The binder, a nanobody, covered a surface of 5-formyltetrahydrofolate cyclo-ligase from Devosiaceae where a helix rich in charged residues ran beside loops bearing aromatic and aliphatic side chains. All structures and binding outcomes described here were computed, not measured.

Target sequence: MSEQTVDEKEAIDARKAALRTEAHEKRGGLSSSFRKEAARAAAETFIAAVPVPFEQTISIYWAIRDELDCTPLLSHFMDDGHKVCLPVVMGRGLPLEMRLWSPTDPLVPNGFNTLAPPETAQKVIPDIVVTPLLGFDKEGTRLGYGGGYYDRSLASWPQKPLLVGYAFGVQEFDHLPRDTHDVPLDMVVTENGVRRFSAAE

Starting nanobody sequence: ELQLVESGGGLVQAGGSLTVSCAASGDLSNFDIVGWSRQAPGKERELVAEIYSDGTIYYADTVKGRFTISRDNAKNTLYLQMNSLKPEDTAMYYCAAALEGGAYGPEHWGQGTQVTVSG

In silico complex, binder last:
């Protein structure tokens, strides 16, 4: 690895760490009632704007901390009979494994202090991924927590899914740094609407 | 199953100091986010301080400059050093750990330790 490449990565990482502090402050300032209404509005926006054929599989996350709650979205697709998969942590530095799940399926301990569909659940590659984020910009750059699970997962799949950021409008930044392995968003859905970033769209 | 057990709470005079600790039964380094929250009677739980997987540390404005979060990986223990304590710091203090991208129930919480600041 060249010295210039190492220096570029260190600068990007330092800038990202500073931006994460700012992102937590912006998102942490929202009231409970605003968050609840935003979760409803974002789900309605997604459902109206993003077609999901019944033969396709959508990956939906479980919100942590101040992330936009995607439970209304999850409930919609489960109630409509769509195929939904949940992300499963397989270990540090490893891609997520996506397992199909329905409300009648058990959630069992997975060895990383989370619950997951059991190992016998069907493993899939999703067609659409709804991902949490700390921030996004006008170019579709995503600021994550630094764990890299979604980026590694996307890189491991032979076909790139539609990558949809799910966030509050306040999480938009003017500019976010992007390193060479960061996968940009195809679109973002917020309580205020949808924005597409892909040139084909 | 991860267990988080807080200790070190108690009664302290305004202007005083106290350290609370959180012992984990599992490896805290496996989590993207570890930290402290607090809840005063009749109020919502609020975030106090967090350490992220990249080493970044966050403090709420109400505690910045007075509180210090740290962890000891050898002891698998998270600490919160609280200095210049005020009566408004009185709360139940909870240790928490979370993973980004977990399938269900991604946050883990301890049962809390009470800190009461008098005077």
């Amino acid at each position: 690895m060249s010295e210039q490449t190492v220096d570029e990565k260190e600068a990007i990482d330092a800038r990202k760490a500073a931006l994460r502090t700012e992102a937590h402050e912006k998102r942490g300032g929202l009231s409970s009632s605003f968050r609840k209404e935003a979760a409803r509005a974002a789900a309605e926006t997604f459902i109206a704007a993003v077609p999901v054929p019944f033969e396709q599989t959508i990956s939906i996350y479980w919100a942590i901390r101040d992330e936009l709650d995607c439970t209304p979205l999850l409930s919609h697709f489960m109630d409509d009979g769509h195929k939904v998969c949940l992300p499963v942590v397989m270990g540090r530095g490893l891609p997520l494994e996506m397992r199909l799940w329905s409300p009648t399926d058990p959630l069992v301990p997975n060895g990383f202090n989370t619950l997951a569909p059991p190992e016998t659940a069907q493993k899939v590659i999703p067609d659409i991924v709804v991902t949490p984020l700390l921030g996004f910009d006008k170019e579709g750059t995503r600021l994550g927590y630094g764990g890299g699970y979604y980026d590694r997962s996307l890189a491991s799949w032979p076909q790139k899914p539609l990558l949809v950021g799910y966030a509050f409008g306040v999480q938009e930044f003017d500019h976010l740094p992007r390193d060479t392995h960061d996968v940009p968003l195809d679109m973002v859905v917020t309580e205020n609407g949808v924005r597409r970033f892909s040139a084909a769209e | 199953e991860l267990q988080l057990v807080e200790s070190g709470g108690g009664l302290v005079q305004a202007g005083g100091s106290l350290t609370v600790s959180c012992a984990a039964s599992g490896d805290l380094s496996n989590f993207d986010i570890v930290g402290w929250s607090r809840q005063a009677p009749g109020k919502e739980r609020e975030l106090v301080a967090e350490i992220y997987s990249d080493g970044t540390i966050y403090y709420a404005d109400t505690v910045k400059g007075r509180f210090t979060i740290s962890r000891d990986n050898a002891k698998n223990t998270l600490y919160l050093q609280m200095n210049s304590l005020k009566p408004e710091d009185t709360a139940m203090y909870y240790c928490a750990a979370a993973l980004e991208g977990g399938a269900y129930g991604p946050e883990h919480w301890g049962q809390g330790t009470q800190v009461t600041v008098s005077g």

Numbering is sequential along each chain and follows no antibody scheme, and residues belong to the binder unless assigned to the target. In the starting model, CDR2 lay along the helix at target Arg20 and His24, CDR1 reached target Arg65 and Asn113, and CDR3 settled against target Trp62, Ile64 and Leu115. Each design was made from and compared with the best one so far, termed the parent.

In design 1, Glu50→Arg/Tyr58→Phe was predicted to make the nanobody bind far worse. Glu50 had formed a salt bridge with target Arg65, and Tyr58 had rested against target His24. The variant could not be placed reliably, so repulsion between the two arginines was only a plausible explanation. The starting design remained the parent.

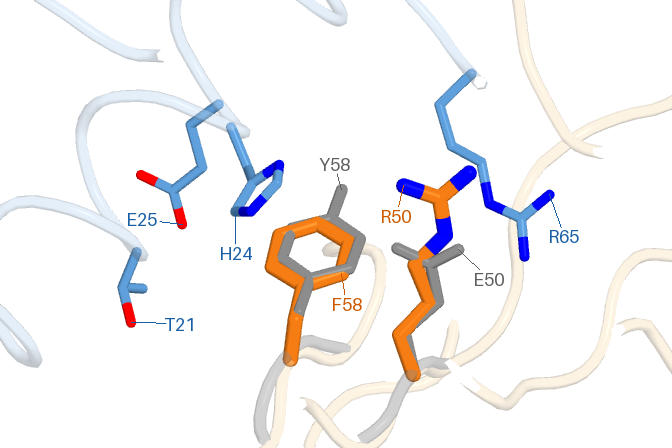
Glu50→Arg/Tyr58→Phe laid onto the parent's pose near target His24 and Arg65, with old side chains in gray, new ones in orange and target residues in blue. The close-ups each come from a single predicted structure, whose polar contacts are dashed; the description keeps to bonds found in a majority of the models.

For design 2, Glu100→Pro/Tyr104→Trp, the computed consequence for complex formation was a gain. Pro100 kept the contact with target Tyr145. Trp104 retained target Trp62 and a backbone hydrogen bond to target Leu115, exchanged packing against target Leu107 and Leu115 for Leu74 and Leu86, and bonded to the backbone of target Ile60. Added nonpolar contact, also seen at Phe31 and Leu99, may have outweighed hydrogen bonds lost elsewhere. Both edits were carried forward.

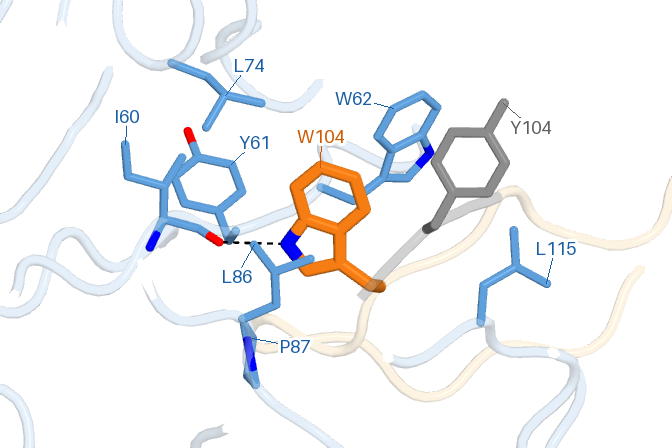
Tyr104→Trp among target Ile60, Trp62, Leu74, Leu86 and Leu115.

Design 3, Gly101→Ala/Trp104→Pro, was expected to bind more tightly than its parent. Ala101 leaned on target Tyr149, whereas the glycine backbone had bonded to target Tyr150. Pro104 gave up the bond to target Ile60 but nestled among target Trp62, Leu86, Leu107 and Leu115, keeping the backbone bond to the last. A compact ring apparently sufficed in this hydrophobic pocket, and the design became the parent.

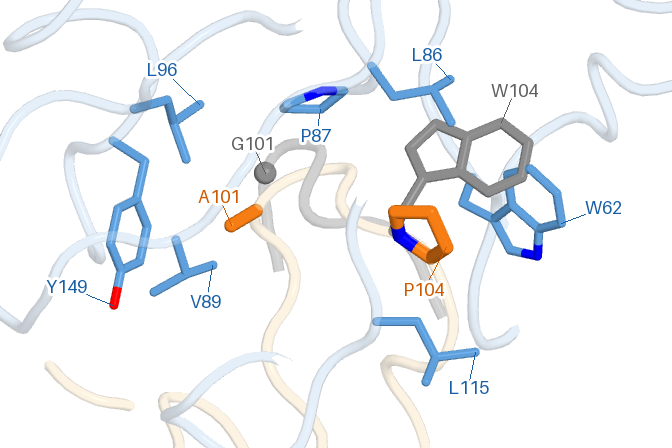
Gly101→Ala/Trp104→Pro with target Trp62, Leu86, Leu115 and Tyr149.

With Tyr52→Phe/Pro100→Gly/Pro104→Ile, design 4, predicted binding moved sharply downward. Removing the Tyr52 hydroxyl cost a hydrogen bond to target His24. Gly100 only grazed target Ile64, where proline had engaged both it and target Tyr145, and Ile104 retained only target Trp62 from its pocket. Any of these losses could have contributed, and the parent was kept.

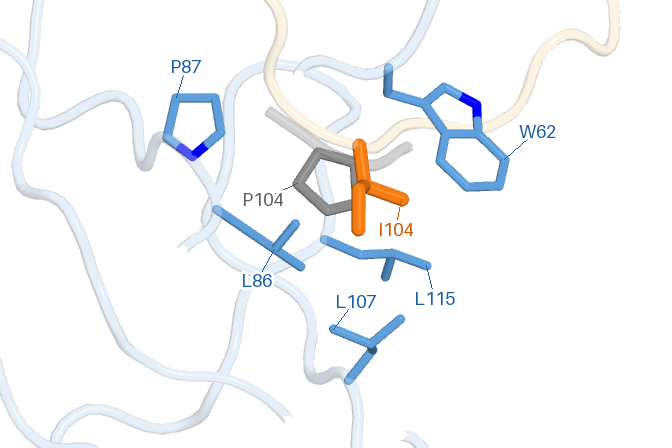
Pro104→Ile beside target Trp62, Leu86, Leu107 and Leu115.

In design 5, Leu99→Pro/Pro100→Gly/Pro104→Tyr made modelled binding far worse. Position 99 shifted from target Val89 and Tyr149 to target Thr114, Gly100 held no lasting contact, and Asp32 lost its salt bridge to target Arg92. Tyr104 still occupied the pocket and bonded to target Leu115, which suggested that the difficulty lay earlier in the loop. No edit was retained.

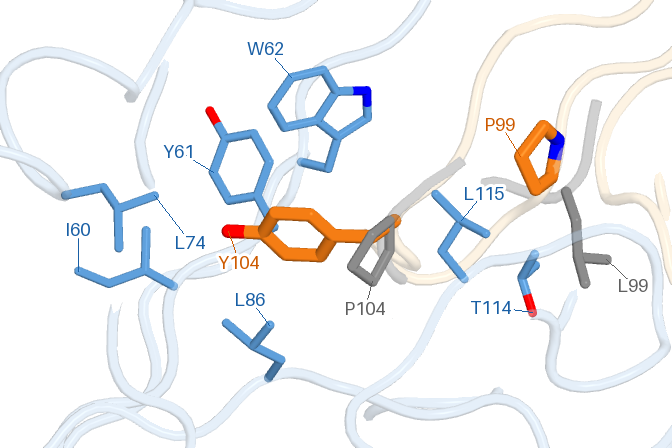
Leu99→Pro/Pro104→Tyr with target Tyr61, Trp62, Thr114 and Leu115.

Leu99→Phe/Glu107→Tyr, design 6, made essentially no difference to predicted complex formation. Phe99 added target Arg92 and Phe112 to the contacts of leucine. Tyr107 abandoned target Ile64 and the salt bridge with target Arg65, turning to target Asn113 and Leu115. Gains and losses may have cancelled, and the parent stood.

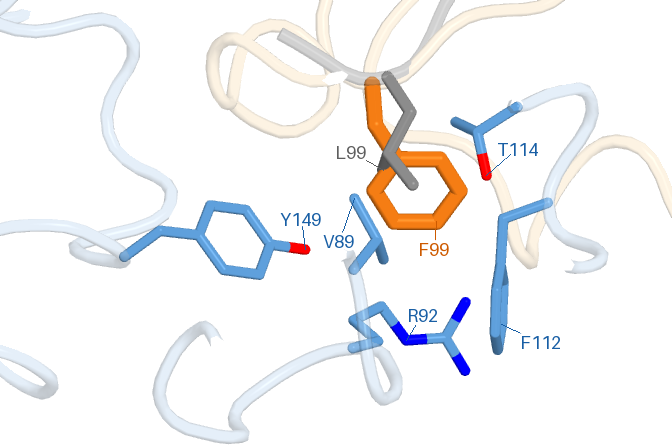
Leu99→Phe among target Val89, Arg92, Phe112 and Tyr149.

Design 7, Ser29→Tyr/Ala101→Arg, was expected to bind much less tightly than the parent and was set aside. Tyr29 added side-chain contacts with target Arg92, while Arg101 extended beyond target Tyr149 to target Val89 and Leu96. These additions did not explain the result, although placing a charge among nonpolar groups and losing the Asp32 salt bridge could have been costly.

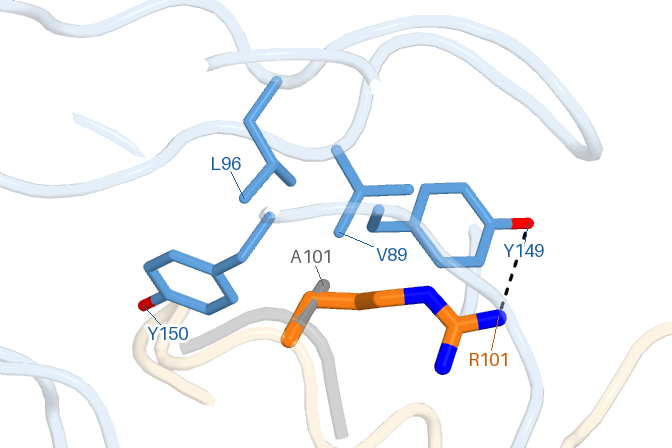
Ala101→Arg with target Val89, Leu96, Tyr149 and Tyr150.

In design 8, Asp32→Ala/Pro100→Met sent computed binding downward. Ala32 could not pair with target Arg92 as aspartate had. Met100 kept target Ile64 and Tyr145 and also reached target Arg65 and Glu67, but the wider contact seemingly did not repay the lost charge pair. The parent was unchanged.

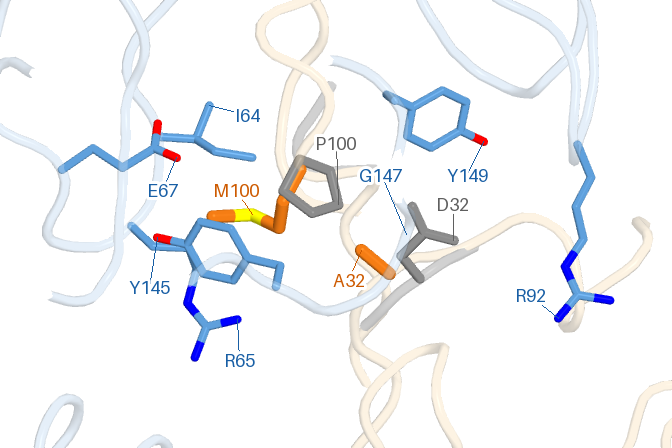
Asp32→Ala/Pro100→Met near target Ile64, Arg65, Arg92 and Tyr145.

Gly102→Ile/Glu107→Arg, design 9, was predicted to make the nanobody a far poorer binder and was dropped. In the parent, Gly102 bonded backbone to backbone with target Trp62, and Glu107 paired with target Arg65. No dependable pose emerged, leaving crowding at position 102 and charge repulsion at 107 as possible causes.

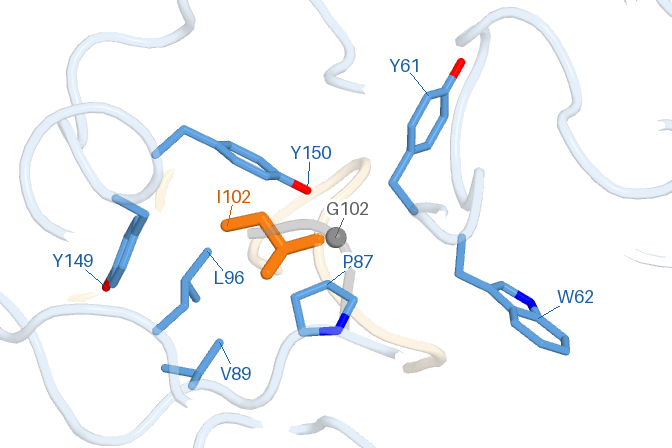
Gly102→Ile with target Tyr61, Trp62, Pro87 and Tyr150.

For design 10, Ala96→Lys/Ala101→Leu/Gly102→Asp, the modelled consequence was a large loss of binding. Ala96 had lain at the edge of target Arg65, Ala101 against target Tyr149 and Gly102 at the backbone of target Trp62. The new charges may have suited these sites poorly, but the variant's placement was too uncertain to tell. The parent was retained.

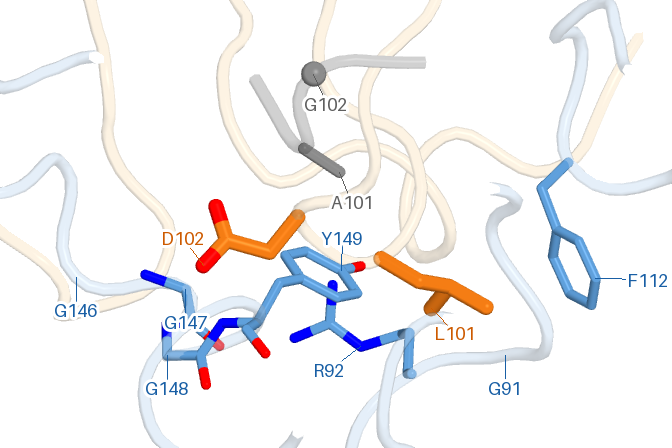
Ala101→Leu/Gly102→Asp laid onto the parent's pose, with target Arg92, Phe112 and Tyr149.

Design 11, Asp54→Ser/Gly102→Asp, was expected to bind far more weakly than the parent and was not pursued. It removed the carboxylate paired with target Arg20 and replaced the glycine bonded to target Trp62. Without a trustworthy pose, neither change could be traced to new contacts.

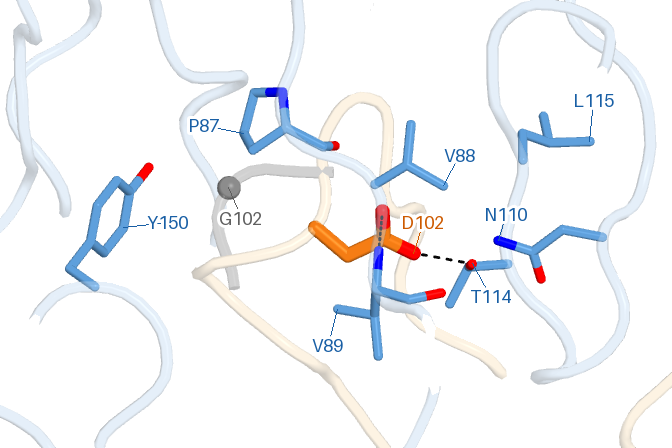
Gly102→Asp near target Pro87, Val89, Thr114 and Leu115.

With Gly102→Pro/Glu107→Gln, design 12, predicted binding fell steeply. Pro102 met target Tyr61, Pro87, Pro132 and Tyr150 but lacked the backbone bond to target Trp62, perhaps because proline restricts the chain and has no amide hydrogen. Gln107 stayed on target Ile64 while losing the polar links to target Arg65. Neither edit was kept.

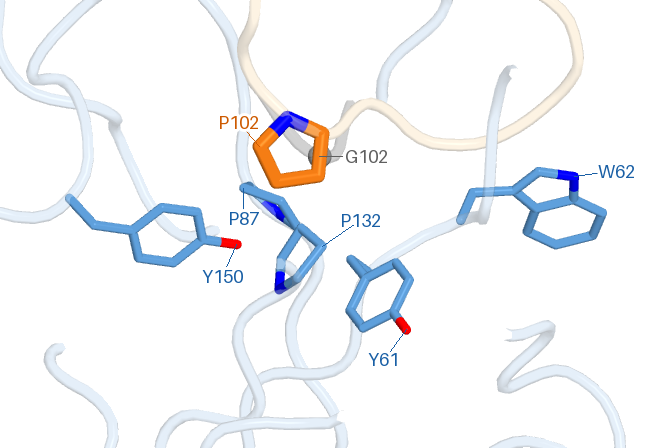
Gly102→Pro among target Tyr61, Trp62, Pro87, Pro132 and Tyr150.

In design 13, Ala101→Phe/Gly102→Leu made computed binding worse. Phe101 spread from target Tyr149 onto neighbouring nonpolar residues, and Leu102 touched target Pro87 and Thr114 instead of bonding to target Trp62. The salt bridges of Asp32 and Lys64 also disappeared, suggesting that the added bulk disturbed the wider fit. The parent stayed in place.

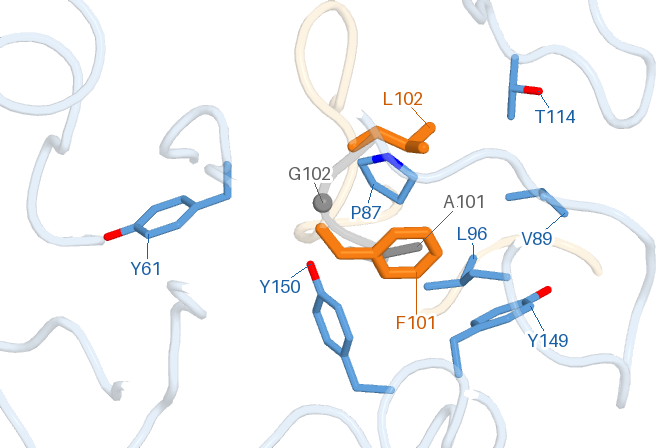
Ala101→Phe/Gly102→Leu with target Pro87, Val89, Thr114 and Tyr149.

Tyr58→Arg/Leu99→Ile, design 14, brought a gain in predicted complex formation. Arg58 left target Thr21 but stayed against target His24, bonded to its backbone and formed a salt bridge with target Asp66. Ile99 kept target Tyr149 and exchanged target Val89 for Thr114. The new charge pair offered a reasonable explanation, although the edits were not tested separately. This design became the parent.

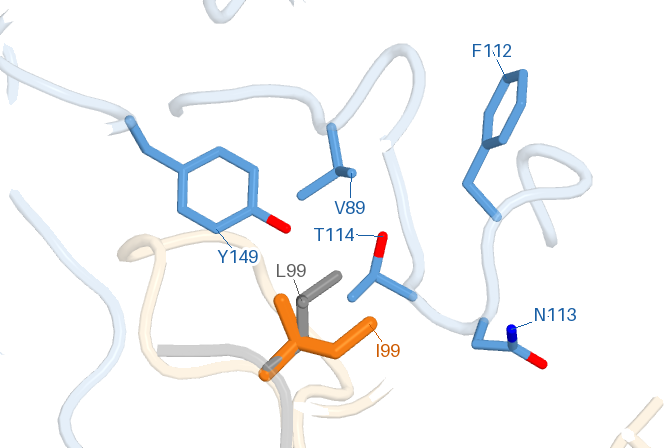
Leu99→Ile beside target Val89, Thr114 and Tyr149.

Design 15, Ala98→Gly/Pro100→Leu/Pro106→Gly, was expected to bind more tightly than that parent and replaced it. Position 98 remained marginal, Leu100 covered target Ile64 and Tyr145 as proline had, and Gly106 gave up firm contact with target Trp62 and Ile64. These local changes did not account for the gain. A more flexible loop may have let the binder settle, since Asn30 and Glu44 acquired hydrogen bonds to target Arg92 and Ser32, respectively.

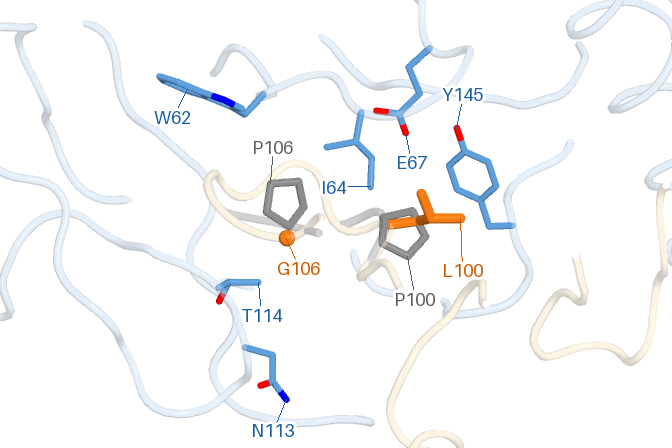
Pro100→Leu/Pro106→Gly with target Trp62, Ile64 and Tyr145.

In design 16, Asp32→Glu/Gly105→Leu drove modelled binding far downward. Glu32 preserved the salt bridge with target Arg92. Leu105 pressed against target Leu115, which glycine had only brushed, while Pro104 lost contact with target Leu86. The leucine may have displaced its neighbour within the pocket, and the design was discarded.

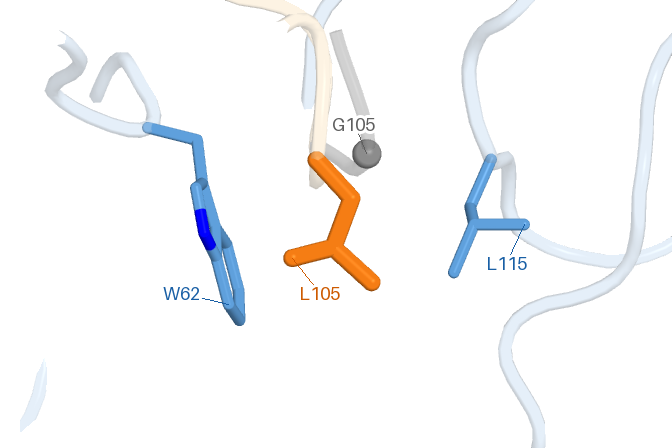
Gly105→Leu beside target Trp62 and Leu115.

Ala101→Met/Ala103→Ser/His108→Thr, design 17, was predicted to make binding much worse and was not adopted. Met101 added target Leu96 and Tyr150, Ser103 added a bond to the backbone of target Pro87, and Thr108 still engaged target Asn113. These contacts offered no clear cause, though the hydrogen bonds of Asn30 and Glu44 were lost elsewhere.

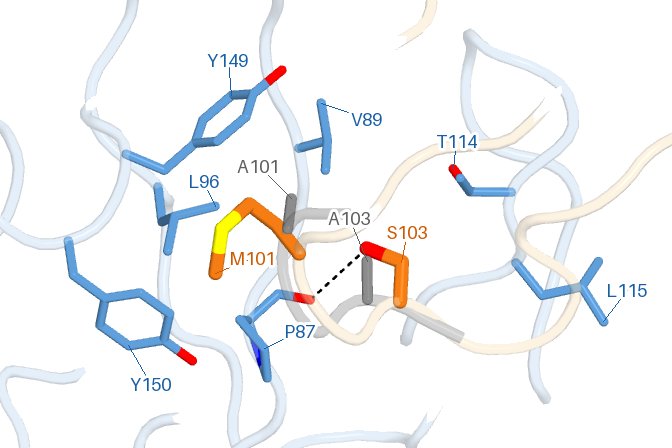
Ala101→Met/Ala103→Ser with target Pro87, Leu96, Thr114 and Tyr149.

For design 18, Phe31→Asp/Ser53→Met/Asp54→Trp, the computed consequence was a loss of binding. Asp31 replaced ring packing against target Asn113 with a hydrogen bond, and Met53 reached target Arg92 from a previously peripheral position. Trp54 lay against target Arg20, Tyr145 and Gly146 but forfeited the aspartate's salt bridge, while Lys64 lost its own to target Glu25. The extra packing probably did not compensate, and the parent was kept.

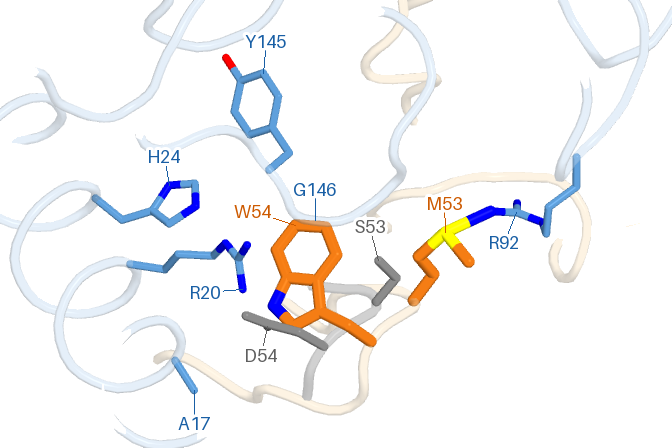
Ser53→Met/Asp54→Trp near target Arg20, Arg92, Tyr145 and Gly146.

Design 15 was the best overall and was predicted to bind far better than the starting nanobody, from which it differed by Tyr58→Arg/Ala98→Gly/Leu99→Ile/Glu100→Leu/Gly101→Ala/Tyr104→Pro/Pro106→Gly.

Final nanobody sequence: ELQLVESGGGLVQAGGSLTVSCAASGDLSNFDIVGWSRQAPGKERELVAEIYSDGTIRYADTVKGRFTISRDNAKNTLYLQMNSLKPEDTAMYYCAAGILAGAPGGEHWGQGTQVTVSG

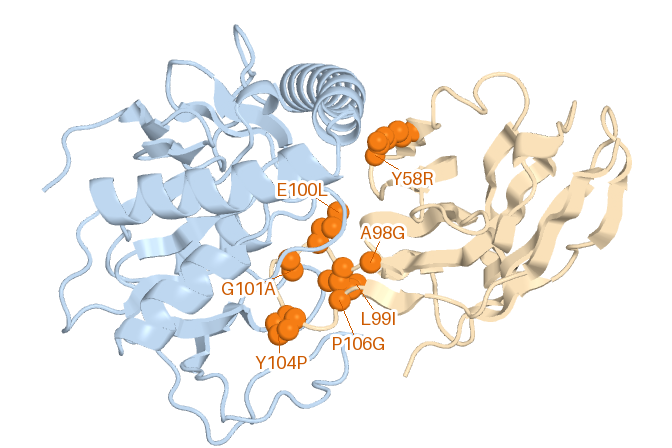
The whole final complex, with the target in pale blue, the binder in pale orange and side chains that differ from the start as orange spheres.

Because every design combined edits, the preferences at single positions remained inferences. The predictions favored a compact, mostly nonpolar CDR3 tip: leucine or proline at 100 against target Ile64 and Tyr145, alanine at 101 against target Tyr149, glycine at 102 bonded to the backbone of target Trp62, and proline at 104 in the pocket formed by target Trp62, Leu86, Leu107 and Leu115. Around this core they favored complementary charges, with Asp32, Glu50 and Asp54 facing target Arg92, Arg65 and Arg20, and Arg58 and Lys64 facing target Asp66 and Glu25. Tyr52 supplied a ring and a hydrogen bond at target His24, and Phe31 and His108 held target Asn113. Glu107 also paired with target Arg65, although tyrosine was tolerated there alongside Phe99.

The predictions disfavored designs that placed positive charge near target Arg65, removed the acid at 32 or 54, reduced position 100 to glycine, enlarged 101 beyond alanine, or replaced Gly102 or Gly105. Larger side chains often added contacts without improving predicted binding, so the models favored preserving the loop's backbone bonds and the surrounding salt bridges over simply filling more space.